Client: An arginine in the phosphate-binding loop marks this site on the target, a phosphotyrosine protein phosphatase I domain-containing protein from unclassified Deltaproteobacteria.

Target sequence: MDWNYGRIIMVCSGNICRSPMAQELARLKFEERGLRPMIISMGTLGIVGRPAEPHAVEAIAQIGGDLSRHSSQSLSRGLVDVADVVFGMDATHMVAIRQCGTNAFKNSKLLAKYHTPPKAEIWDPVGGSLADFCFVRDEISSCLDAWFRTEVE

Starting minibinder: MTPFEKLYNEHLKALEAAKKGGDEEAYEKELRKLKDKIKEENPDVDDEDVERMARTFIKDYRLRQYLQ

How does the binder sit?

Consultant: Every structure and outcome here is a computed prediction, with nothing measured in an assay. The binder's third helix lies across the target's Ala91, Thr92 and Val95 and reaches its Leu45 and Arg50. Binder Lys59 forms a salt bridge with target Asp124, close to that arginine, Arg18. Each candidate is compared with the reference, meaning the best design so far.

Client: What about N9P in the first helix, with R52S in the third?

Consultant: That candidate scores far below the starting design. Binder Arg52 rests against target Ala120, whereas serine hydrogen-bonds to target Glu121. Position 9 has no lasting target contact either way, but proline may disrupt its helix. The pair doesn't separate these effects.

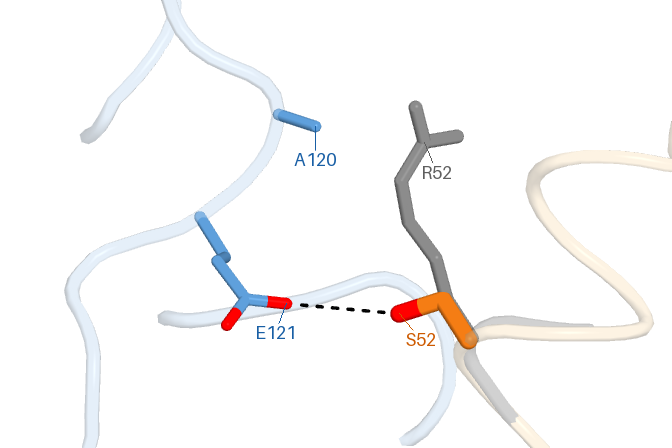
R52S beside target Ala120 and Glu121, with the old side chain gray, the new one orange and target residues blue. Only one of the repeated predictions is pictured each time, with dashes for its possible hydrogen bonds; the description keeps to bonds found in a majority of the models.

Client: And T2Q, in the N-terminal loop, with F57Y in the third helix?

Consultant: The pair is expected to help and becomes the reference. Binder Thr2 has no stable contact, but the longer glutamine reaches the target's Thr44, Leu45 and Gly46. Tyr57 keeps an aromatic ring against target Thr92. The binder's Phe4 also picks up target Leu45 and its Leu67 picks up Ile16, while its Met53 leaves Val95. Broader loop coverage may explain the gain, though neither mutation can take sole credit.

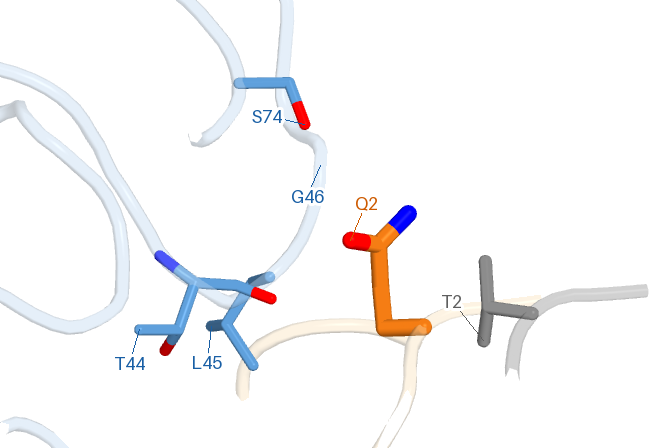
T2Q with target Thr44, Leu45, Gly46 and Ser74.

Client: Suppose Q2E joins N42R, in a binder loop?

Consultant: The result scores far below the reference. No reliable binding pose emerges, so there are no new contacts to read. In the reference, binder Gln2 lies on the target's Thr44 loop and Asn42 grazes target Val95. Both mutations put charge beside uncharged residues, which could be costly.

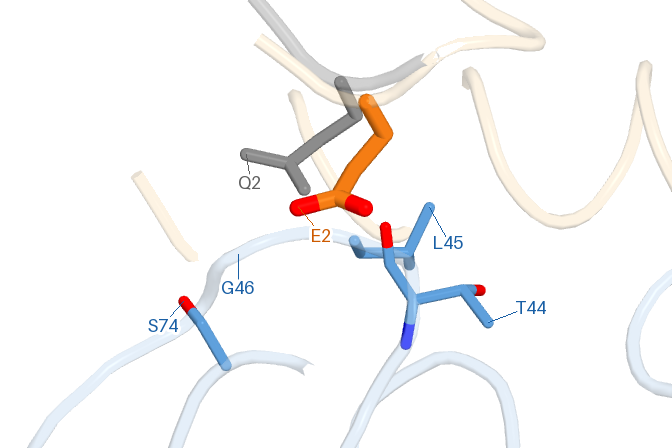
Q2E with target Thr44, Leu45, Gly46 and Ser74.

Client: How do Y57Q and L63V fare, both in the third helix?

Consultant: They are expected to hurt badly. Binder Gln57 only brushes target Thr92, where the tyrosine packs, and Val63 trades target Leu45 for Val126. Binder Thr56 gains a hydrogen bond to target Asp90, but Phe4 slips off target Leu45 and Arg64 loses its hydrogen bond to that residue's backbone. The smaller side chains may leave both patches poorly covered.

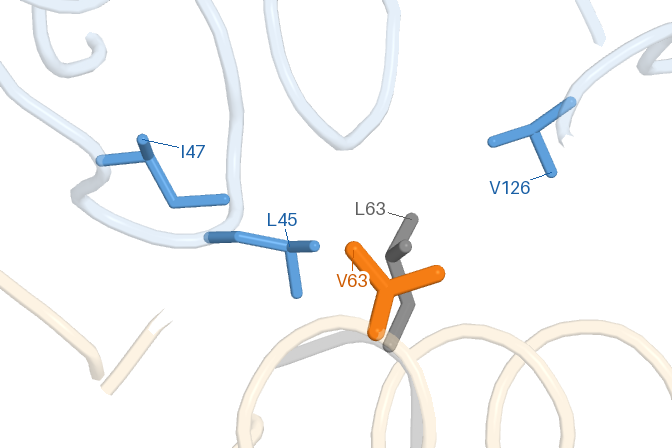
L63V with target Leu45, Ile47 and Val126.

Client: What happens with Q2V and M53T?

Consultant: This candidate scores far below the reference, and its placement on the target is uncertain. The reference has binder Gln2 on the target's Thr44 loop and Met53, in the third helix, against target Ala91 and Thr92. The short, branched replacements may lack the reach, but the cost can't be divided between them.

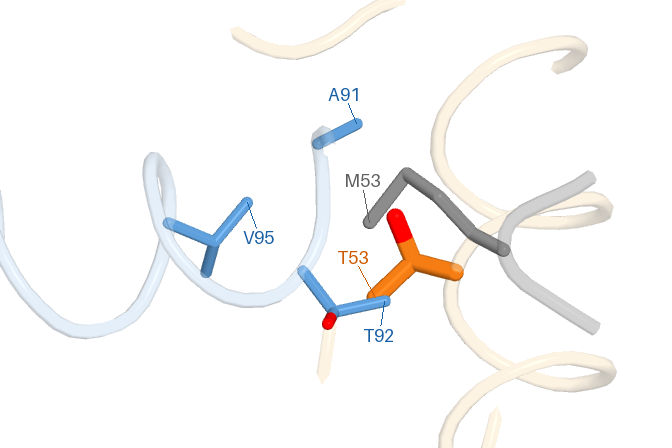
M53T with target Ala91, Thr92 and Val95.

Client: And D60S with L63I, about a helical turn apart?

Consultant: Together they are expected to hurt. Binder Ile63 still meets target Leu45, but Ser60 hardly touches it and lacks the aspartate's hydrogen bond to target Ser13. The binder's Lys59 also stops packing against target Asp124, and its Leu67 leaves Ile16. That suggests a looser fit around the phosphate-binding loop.

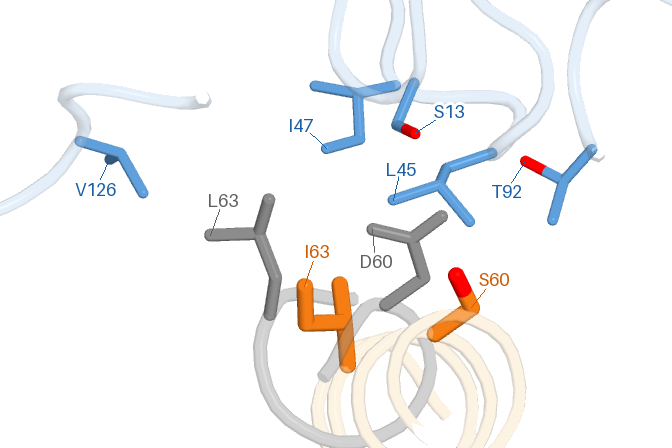
D60S and L63I with target Ser13, Leu45, Ile47, Thr92 and Val126.

Client: What does D49T do, early in the third helix?

Consultant: It scores above the reference and takes its place. Binder Asp49 has no persistent target contact in the outgoing reference, and threonine just grazes target Ala91. So light a touch hardly explains the gain. Removing a charge near the target's acidic Asp90 and Glu121 might contribute.

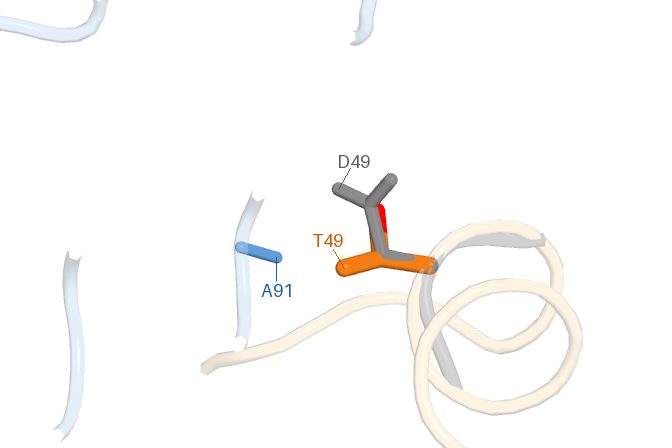
D49T with target Ala91.

Client: And T56S, further along that helix?

Consultant: It scores about level with the reference, so threonine stays. Binder Thr56 nestles against target Thr92, while serine, lacking the methyl group, hydrogen-bonds to target Asp90. One interaction seems to offset the other.

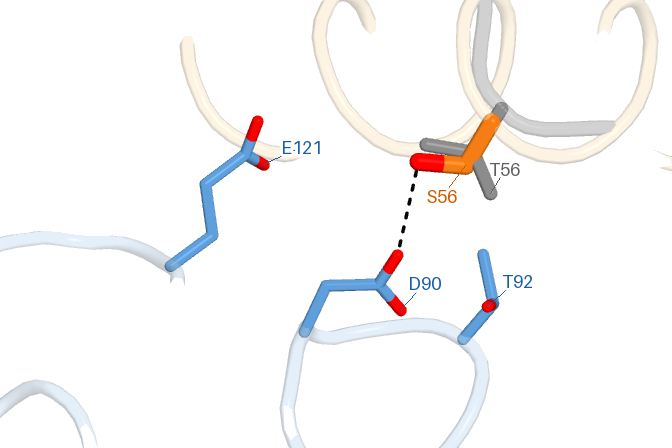
T56S with target Asp90, Thr92 and Glu121.

Client: What about F4W in the first helix, plus L63E?

Consultant: That combination is expected to hurt. Binder Trp4 keeps the contact with target Leu45 and adds a hydrogen bond to the backbone of target Thr44. Binder Glu63 touches target Leu45 and Val126, but brings a negative charge near target Asp124. Repulsion in a largely nonpolar spot is plausible, although the bulkier tryptophan isn't ruled out.

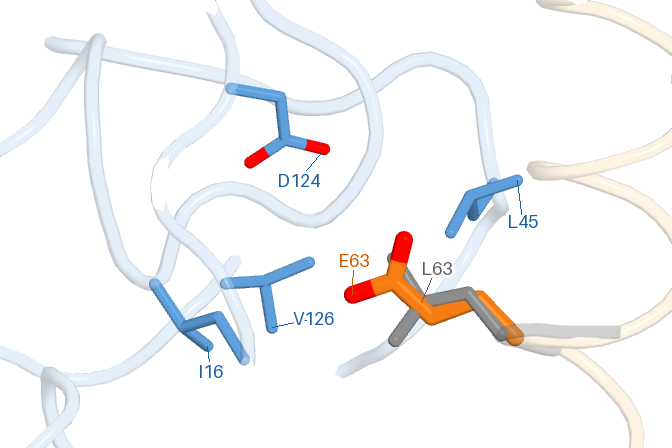
L63E with target Ile16, Leu45, Asp124 and Val126.

Client: How does D60S do alone?

Consultant: It scores far below the reference. Serine stays against target Leu45, but the hydrogen bond to target Ser13 goes. Again binder Lys59 loses its packing on target Asp124, and binder Leu67 leaves Ile16. Despite the like charge of Asp124 nearby, the binder's aspartate appears to anchor this stretch, perhaps because a loop built for phosphate welcomes a carboxylate.

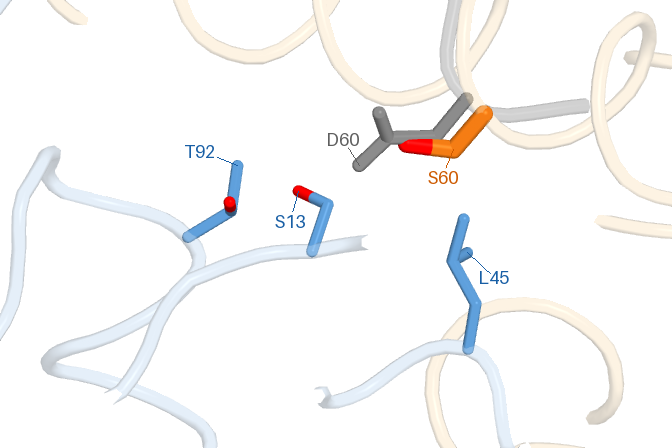
D60S with target Ser13, Leu45 and Thr92.

Client: And K29R in the second helix, with R64L in the third?

Consultant: The pair is expected to hurt. Neither side chain at binder position 29 holds a target contact. Binder Leu64 lies against target Leu45 but cannot make the arginine's hydrogen bond to its backbone, and binder Leu67 loses target Ile16. The visible changes point toward position 64 without isolating it.

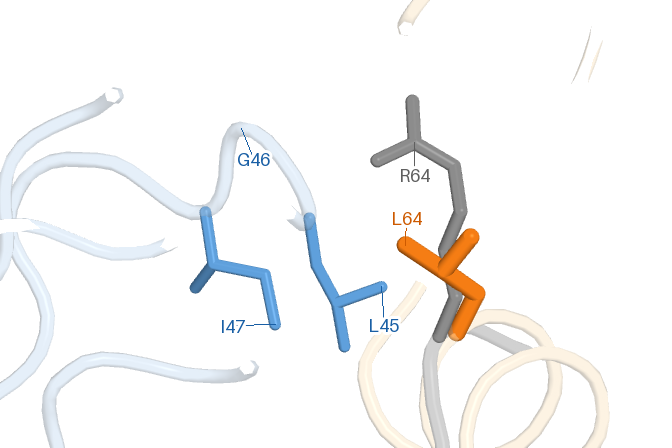
R64L with target Leu45, Gly46 and Ile47.

Client: What about R52S by itself?

Consultant: It scores below the reference. The binder again exchanges packing on target Ala120 for a hydrogen bond to target Glu121, apparently a poor trade. Arginine's length and positive charge may suit this acidic region. The drop is smaller than with N9P included, hinting that proline adds harm, though the references differ.

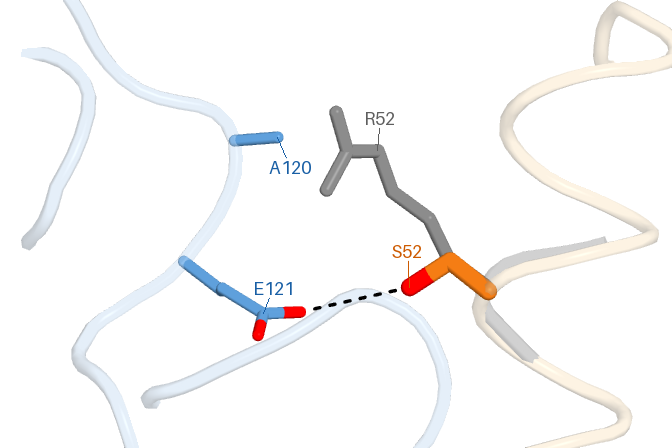
R52S with target Ala120 and Glu121.

Client: And R64L by itself?

Consultant: That mutation is expected to hurt, so the earlier loss doesn't require K29R. Nonpolar contact with target Leu45 replaces the hydrogen bond to its backbone. A long, polar side chain seems better suited to this loop edge than another leucine.

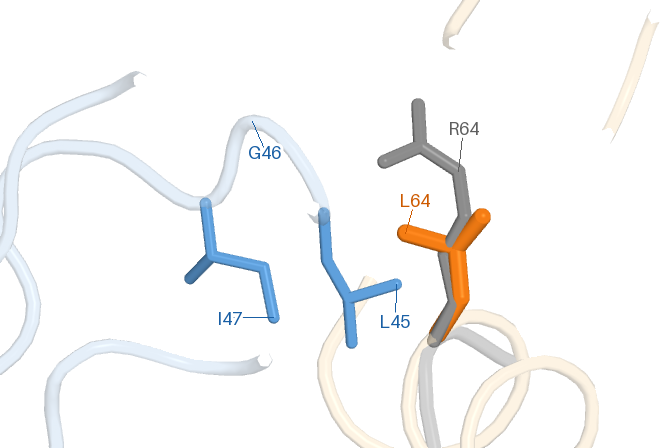
R64L with target Leu45, Gly46 and Ile47.

Client: Where does Y57E land?

Consultant: It scores far below the reference. Glutamate only skims target Thr92, binder Met53 loses that residue too, and binder Arg64 loses its backbone hydrogen bond to target Leu45. A new bond from binder Thr56 to target Asp90 doesn't rescue it. Along with the Y57Q candidate, this suggests the ring helps seat the whole helix.

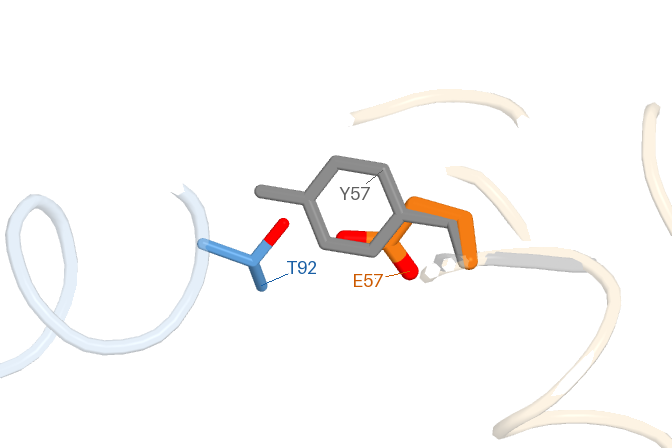
Y57E with target Thr92.

Client: What does F4T do?

Consultant: It is expected to make little difference, and Phe4 stays. Threonine gives up target Leu45 and only brushes target Val95 and Gln99, while binder Arg64 loses its backbone hydrogen bond. The contacts don't explain this tolerance, and they caution against attributing the R64L result to that bond alone.

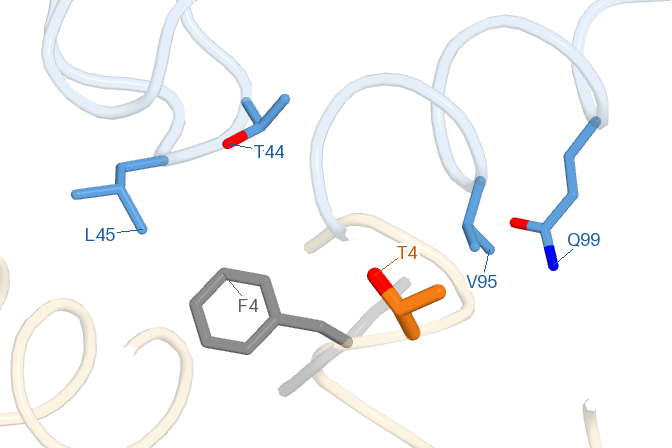
F4T with target Thr44, Leu45, Val95 and Gln99.

Client: How about R52M?

Consultant: Methionine scores below the reference. It settles against target Ala91, whereas the binder's arginine meets target Ala120. Since a long, neutral side chain falls short just as serine does, length alone seems insufficient. Charge may matter, though no salt bridge is seen.

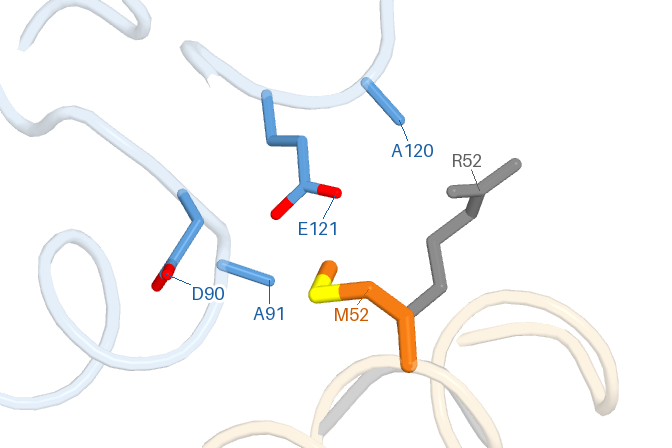
R52M with target Asp90, Ala91, Ala120 and Glu121.

Client: And N42Y combined with R52S?

Consultant: They are expected to hurt. Binder Tyr42 presses on target Val95, which asparagine only grazes, and hydrogen-bonds to target Gln99. Binder Met53 regains Val95 as well, but Ser52 leaves target Ala120 and scarcely reaches Glu121. R52S alone also scores below the reference, so the tyrosine's own effect remains unclear.

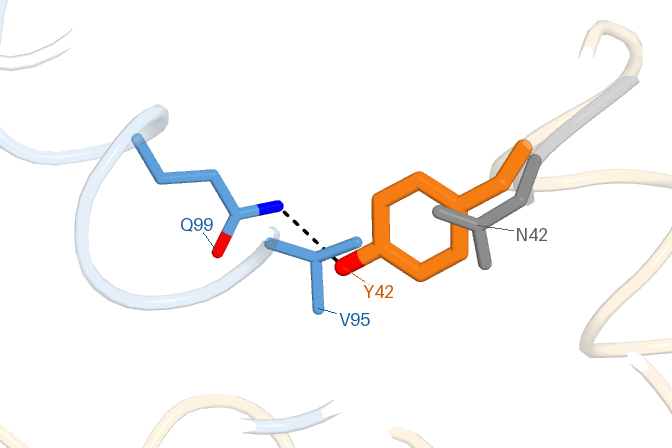
N42Y with target Val95 and Gln99.

Client: Which design is best overall?

Consultant: The one carrying T2Q, F57Y and D49T. It scores far above the start, and its predicted interface is confident.

Final sequence: MQPFEKLYNEHLKALEAAKKGGDEEAYEKELRKLKDKIKEENPDVDDETVERMARTYIKDYRLRQYLQ

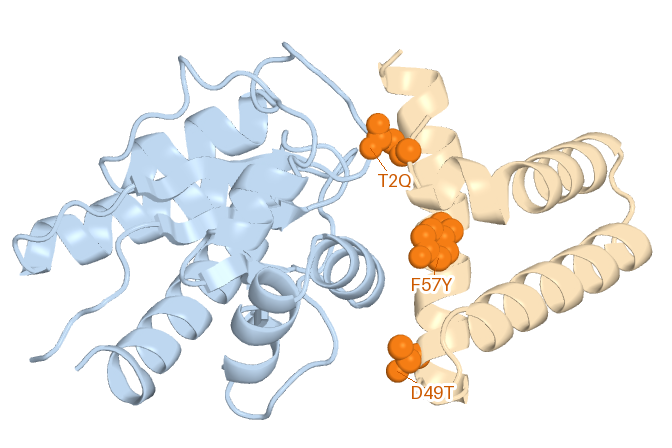
The final complex, with the target pale blue, the binder pale orange and side chains that differ from the start as orange spheres.

Client: So what does this target want from a binder?

Consultant: The predictions favor a third helix held at several points. The clearest preferences are aspartate at binder position 60, bonded to target Ser13, and an aromatic ring at 57 against target Thr92. Arginine is favored at binder 52, by target Ala120, and at 64, by the backbone of target Leu45. Neutral threonine is preferred to aspartate at binder 49.

The best model also places binder Gln2 and Leu63 on target Leu45, and binder Met53 on target Ala91 and Thr92, though evidence for these comes only from paired mutations. Binder Lys59 pairs with target Asp124, and binder Leu67 covers target Ile16, Ile47 and Arg50, but neither is varied. Binder positions 4 and 56 tolerate threonine and serine, respectively.

The predictions argue against serine at binder 60, glutamate at 57, and giving up either of those arginines. Less directly, they discourage proline in the first helix and negative charge at binder 63. They also favor keeping these anchors over adding hydrogen bonds elsewhere, since several candidates gain such a bond and still score below the reference.